Interface replacements in a minibinder against an ArsR-type protein

An arginine on one of the target's strands marked out this site, lying between a small nonpolar patch and a helix bearing isoleucine and aromatic side chains. The target was an HTH ArsR-type domain-containing protein from a Candidatus Lokiarchaeota archaeon, and the binder had 77 residues in three helices.

Target sequence: MADVPDDYDKFKIIFMNSMILLILNEIFKNETITVSNIGETLDIYPGTILYHLNKLKELNLVRSTKNKAGKKIFLVNIELLKIYNNFFKEPDFSKLLQGI

Starting binder: SIEEKIKEFAEAVRNGDYEKAKKLLIEIVEKSIEIQIEAFKKKGVSKEDLEEVEKELREKQLKDALRIFRSGIKHLQ

Predicted complex (target, then binder):
Amino acid sequence: MADVPDDYDKFKIIFMNSMILLILNEIFKNETITVSNIGETLDIYPGTILYHLNKLKELNLVRSTKNKAGKKIFLVNIELLKIYNNFFKEPDFSKLLQGI
Amino acid sequence: SIEEKIKEFAEAVRNGDYEKAKKLLIEIVEKSIEIQIEAFKKKGVSKEDLEEVEKELREKQLKDALRIFRSGIKHLQ
Repeated sequence: MADVPDDYDKFKIIFMNSMILLILNEIFKNETITVSNIGETLDIYPGTILYHLNKLKELNLVRSTKNKAGKKIFLVNIELLKIYNNFFKEPDFSKLLQGI
Repeated sequence: SIEEKIKEFAEAVRNGDYEKAKKLLIEIVEKSIEIQIEAFKKKGVSKEDLEEVEKELREKQLKDALRIFRSGIKHLQ
């Protein structure tokens, strides 16, 4: 038990990662944004964006699916983010949540 | 409203009333699932894909949220 990272440690890394905050903000602005567009906006290689998105999906903080036109759409789990922020209380993350 | 429940959850955690916080978390997660399903529907997600998303949300989200809640409470103590 002590040798296995618990979920708190996993989320602490997420909530302290400024790149993840930037990615979430771009999705809040445009739910149909592509990985390529996020990378262009943030000046980051798309593979890096995808890596972080997959981490967020593993934690149920982001979910994606396709609409009828076949375009991938993202949904951020705002309620869980607000719930989890009660444990981490990172200032930049709290500021992001205030804007939504 | 769900925002009011989130504020109540935060206060229960601050007061150490973890039984109340847990009840509020369950209510918040169940409402969040409804909100997410409606959001995807409004964005044009197909019926087939929406059914798959709903099944995954109802099977996983509450369990994961409770697990994370336990970890968070543990670190506050």

All structures and effects on binding were computed, and none was tested experimentally. Each variant was made from the best binder so far, called the incumbent.

1. A65E replaced a helix 3 alanine that only grazed target L80 and Y84. The variant was predicted to be affinity-lowering and was dropped. The glutamate hydrogen-bonded to target N60 and Y84 and rested against L80, but binder S32 and Q61 lost their hydrogen bonds to target E79 and N77, respectively. Partly burying a charge may have cost more than the new bonds repaid.

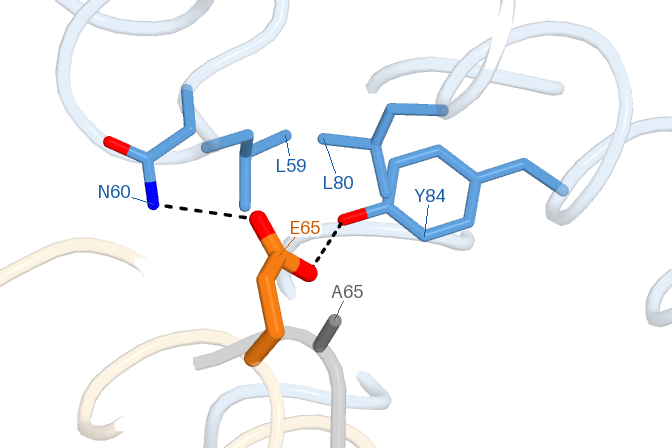
A65E is shown with target L59, N60, L80 and Y84, with the old side chain gray, the new one orange and target residues blue. Only one of the repeated predictions is pictured each time, with dashes for its possible hydrogen bonds; only those that persist from model to model count as bonds in the text.

2. F40Q changed a helix 2 phenylalanine that lay against target R63, T65, I73 and L75. Predicted affinity was far lower than the incumbent's, and no reliable bound arrangement emerged. A flexible, polar amide probably could not cover this strand surface as the ring had.

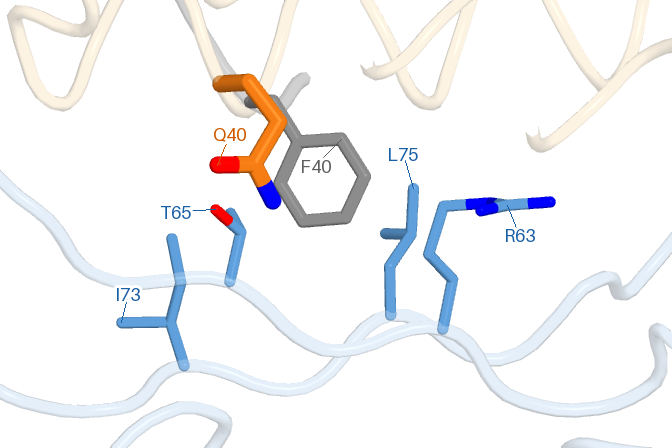
F40Q is overlaid on the earlier pose beside target R63, T65, I73 and L75.

3. L25G removed a helix 2 side chain that touched target I83. In the model this was a large regression, leaving the binder's placement uncertain. Glycine likely left a hydrophobic gap and may also have loosened the helix.

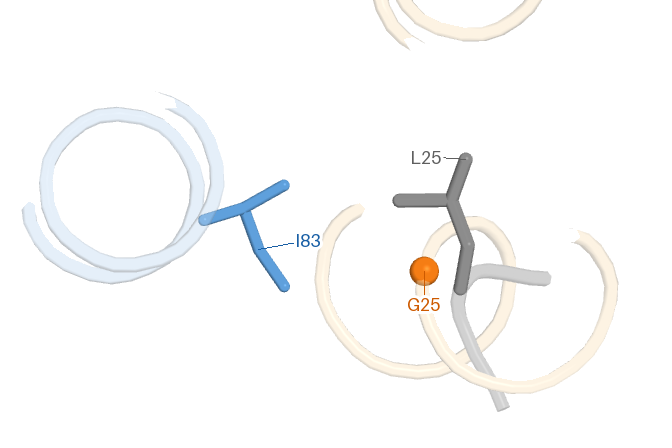
L25G is overlaid on the earlier pose beside target I83.

4. V45W enlarged a loop residue that sat against target T65 and I73. Computed binding strength shrank sharply, and the complex could not be modeled with confidence. The indole was presumably too bulky for the space between loop and strands.

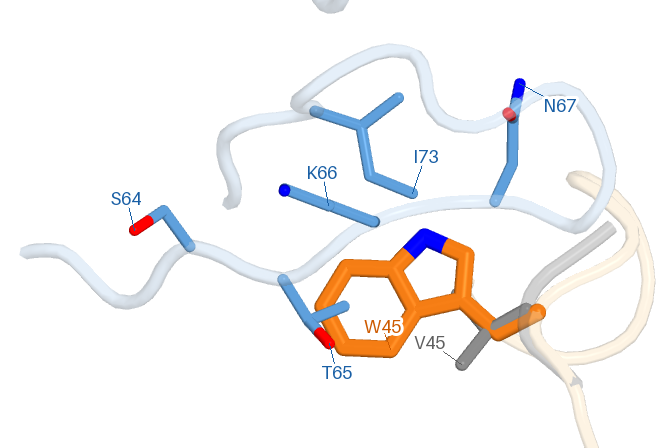
V45W is overlaid on the earlier pose beside target S64, T65, K66, N67 and I73.

5. L25Q put an amide in place of the leucine touching target I83. It was predicted to be strongly affinity-lowering, with no dependable docking, so the starting design remained the incumbent. Since glutamine suits helices and roughly matches leucine in size, this result and the glycine one suggested a need for nonpolar bulk.

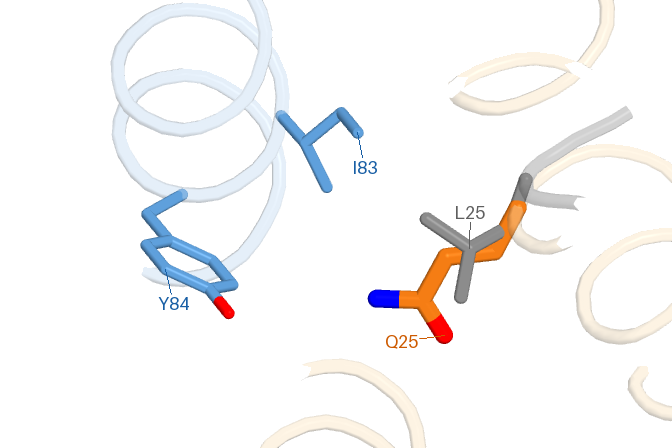
L25Q is shown with target I83 and Y84.

6. L57M exchanged a helix 3 leucine that leaned on target R63. Modeled affinity was higher, and this variant became the incumbent. Methionine kept the R63 contact, while binder Q61 settled against target N60 and binder S71 against target D7. The hydrogen bonds from binder S32 to target E79 and binder Q61 to target N77 disappeared. An unbranched chain may have fitted the arginine's hydrocarbon stem better, though the contacts did not establish that.

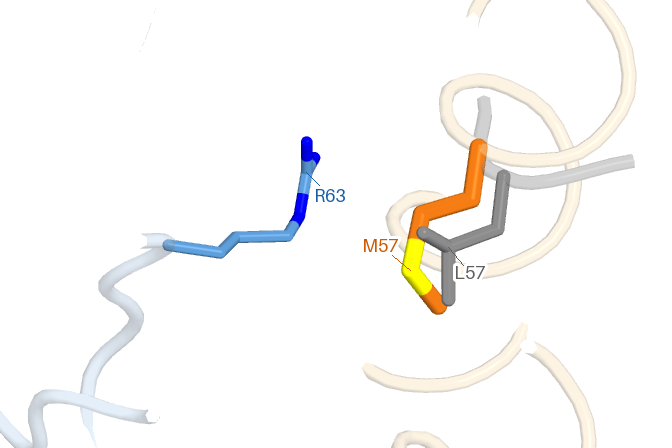
L57M is shown with target R63.

7. K60A+Q61E altered neighbors on helix 3, where the lysine had brushed target E58 and N60 and the glutamine had rested on N60. The prediction showed essentially no change, and the incumbent stayed. Binder E61 kept that contact, formed a salt bridge with target R63 and hydrogen-bonded to target N77, while the alanine hardly reached N60. The cost of stripping water from the glutamate, or the loss of the lysine, may have offset the gains.

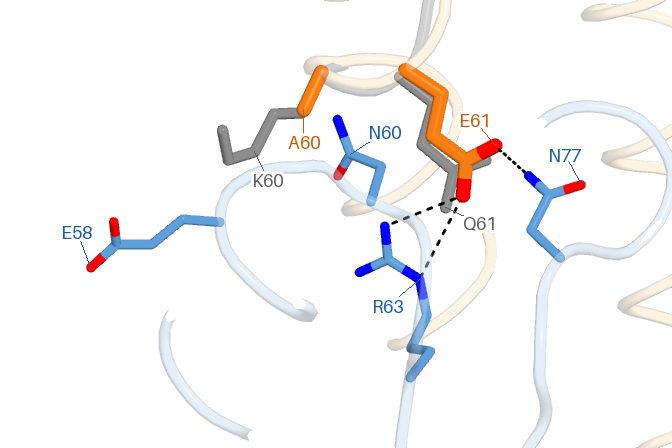
K60A+Q61E is shown with target E58, N60, R63 and N77.

8. D64Y replaced the helix 3 aspartate that hydrogen-bonded to target N60. Expected binding strength fell steeply, and the model gave no trustworthy complex. Loss of the bond, crowding by the ring, or both could have been responsible.

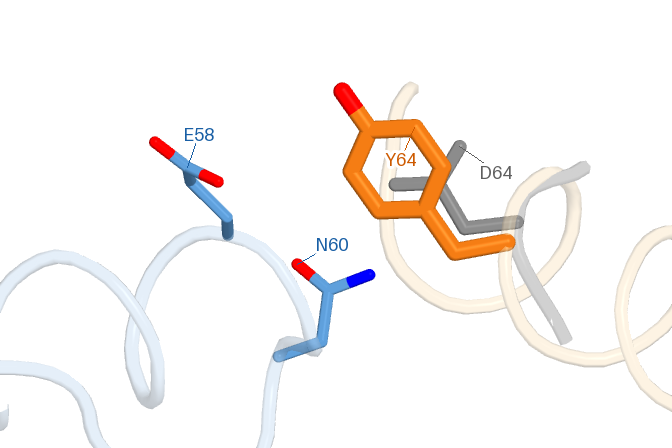
D64Y is overlaid on the earlier pose beside target E58 and N60.

9. K22E+M57L reversed a helix 2 charge that had no consistent target contact and restored leucine where methionine touched target R63. The pair was predicted to be roughly affinity-preserving and was not adopted. Neither new residue held a steady contact, but binder S32 and Q61 gained hydrogen bonds to target N77. Either K22E compensated for the reversion, or methionine's advantage was less secure than it had looked.

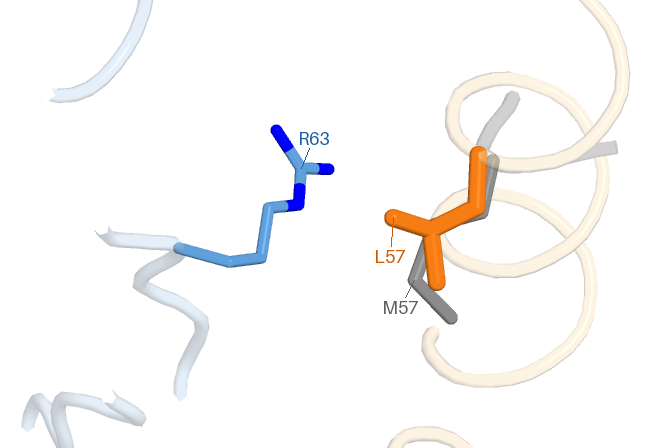
M57L is shown with target R63.

10. D64I put a branched hydrocarbon in place of the aspartate bonded to target N60. Computed affinity was far below the incumbent's, with no convincing binding mode. As tyrosine and isoleucine both fared badly, the position probably needed a small, polar hydrogen-bond partner.

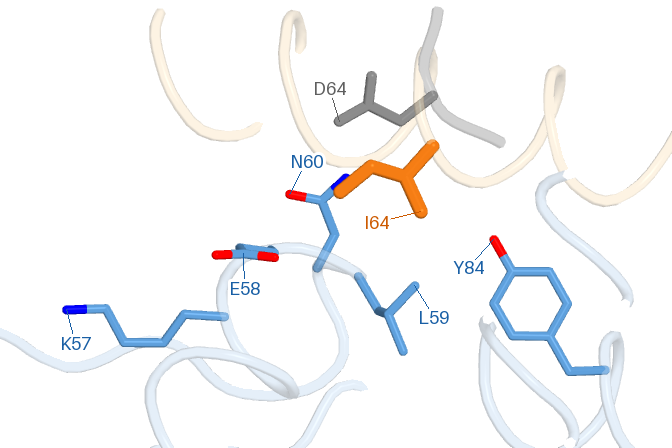
D64I is overlaid on the earlier pose beside target K57, E58, L59, N60 and Y84.

11. I6Y changed a helix 1 isoleucine nestled against target E79 and K82. The model indicated a large regression from the incumbent. Tyrosine nevertheless kept those contacts, reached target I83 and hydrogen-bonded to the E79 backbone. Farther away, binder S46 lost touch with target K68, as did binder S71 with target D7. The ring may have shifted the binder's seating, but the contacts did not explain so large a drop.

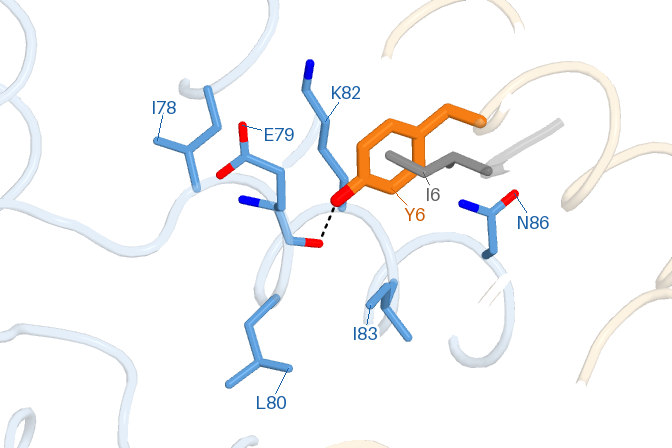
I6Y is shown with target I78, E79, L80, K82, I83 and N86.

12. Q61N+H75K shortened the glutamine lying on target N60 and replaced a helix 3 histidine that hydrogen-bonded to target D6 and touched Y8. Predicted binding strength shrank greatly, and the binder could not be placed reliably. Shorter reach or loss of the ring could have mattered, and the pair could not separate these effects.

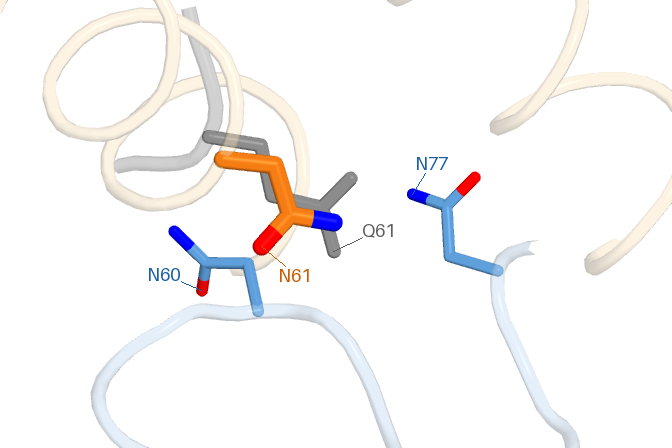
Q61N is overlaid on the earlier pose beside target N60 and N77.

13. K43R+Q61V replaced a helix 2 lysine, which formed a salt bridge with target E31 and touched target I73, along with the glutamine on target N60. The pair was predicted to be affinity-enhancing and joined L57M in the incumbent. Arginine retained the lysine's contacts, reached target L75 and made a backbone hydrogen bond to target N67, while valine stayed against N60. Binder S32 gained a hydrogen bond to target N77 and binder Q36 one to the backbone of target V76, although binder Q36 and A39 left L75. Arginine's reach and valine's compact nonpolar surface were both plausible contributors, but neither was tested alone.

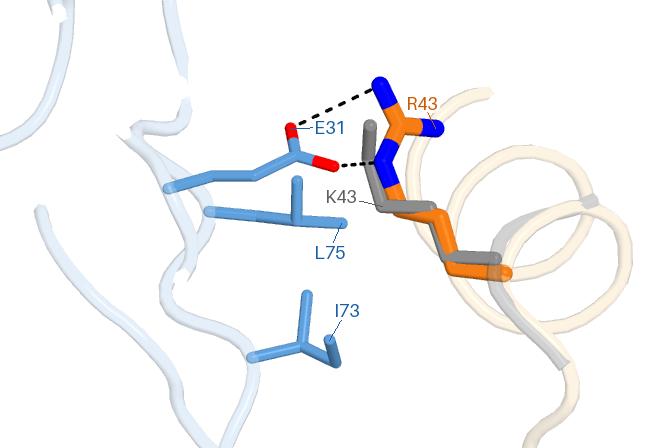
K43R is shown with target E31, I73 and L75.

14. M57W+I68M changed the methionine on target R63 and a helix 3 isoleucine lying against target Y84 and F88. Modeled affinity was lower, so the incumbent stayed. Both positions kept their partners, and the new methionine also reached target D7 and F11. However, binder R43 lost its backbone bond to target N67, and binder I35 left target E79. Either replacement might have disturbed the wider fit.

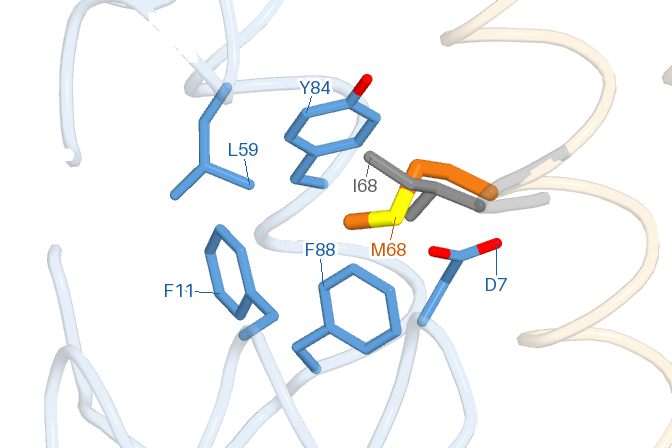
I68M is shown with target D7, F11, L59, Y84 and F88.

15. A10G+V45A trimmed a helix 1 alanine touching target N86 and the loop valine, which now lay on target T65 and N67. The prediction was about level with the incumbent, and the pair was not kept. Both smaller residues made only glancing contacts, while binder F9 picked up target N86. The trimmed atoms seemed to contribute little, consistent with crowding as the problem for V45W.

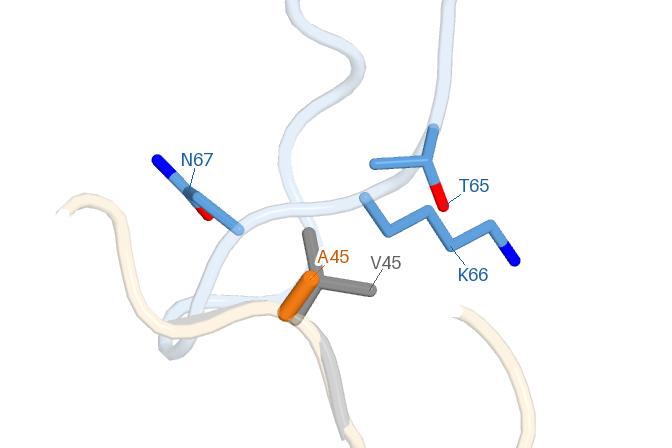
V45A is shown with target T65, K66 and N67.

16. S71A removed the hydroxyl from a helix 3 serine that hydrogen-bonded to target D6 and the backbone of D7 and Y8. Computed binding strength persisted at about the same level, and the incumbent was retained. Alanine still touched target Y8, and binder I68 gained contact with target F11. The serine's bonds may have been worth little more than bonds to water.

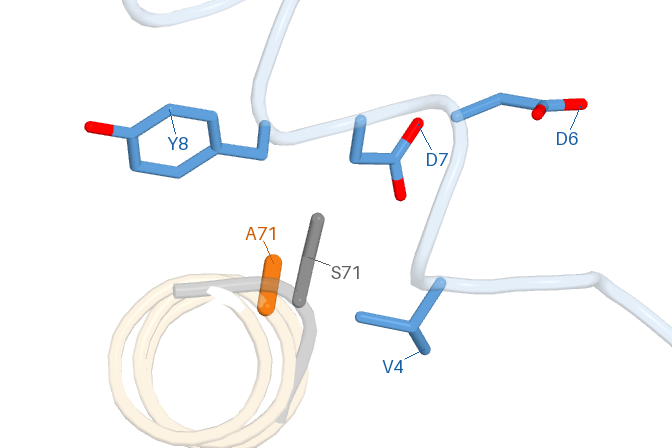
S71A is shown with target V4, D6, D7 and Y8.

The best design overall was variant 13, carrying K43R+L57M+Q61V. Its interface was modeled with confidence, and it was predicted to bind far better than the starting design.

Final binder: SIEEKIKEFAEAVRNGDYEKAKKLLIEIVEKSIEIQIEAFKKRGVSKEDLEEVEKEMREKVLKDALRIFRSGIKHLQ

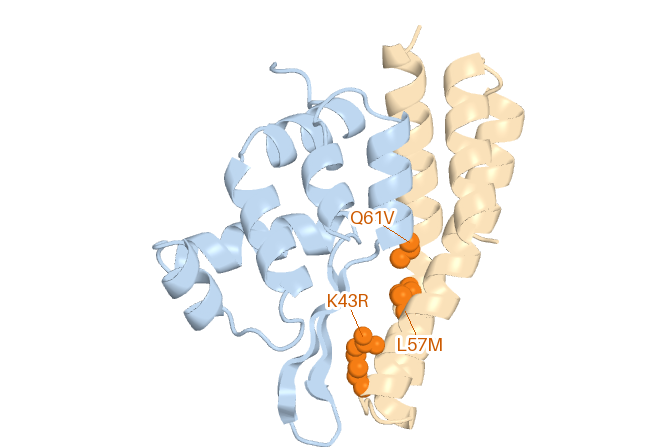
The whole final complex is shown with the target pale blue, the binder pale orange and the side chains that differ from the start as orange spheres.

The predictions favored a binder with well-fitted nonpolar side chains on both the target's strands and its neighboring helix. That meant aromatic F40 over target R63, T65, I73 and L75, hydrophobic L25 against target I83, and aliphatic I6 beside target E79 and K82. They also favored the short, polar binder D64 as a partner for target N60. Methionine at binder position 57 suited target R63, with some doubt from the reversion, while binder R43 near target E31 and V61 near target N60 were favored as a pair.

Binder position 71 tolerated a smaller residue, as did 10 and 45 together. The choices to avoid, on these predictions, were glutamine at 25 or 40, glycine at 25, glutamate at 65, large rings at 6 or 45, and tyrosine or isoleucine at 64, along with the pairs Q61N+H75K and M57W+I68M. Extra local contacts were a poor guide, since several variants gained them while losing others across the interface.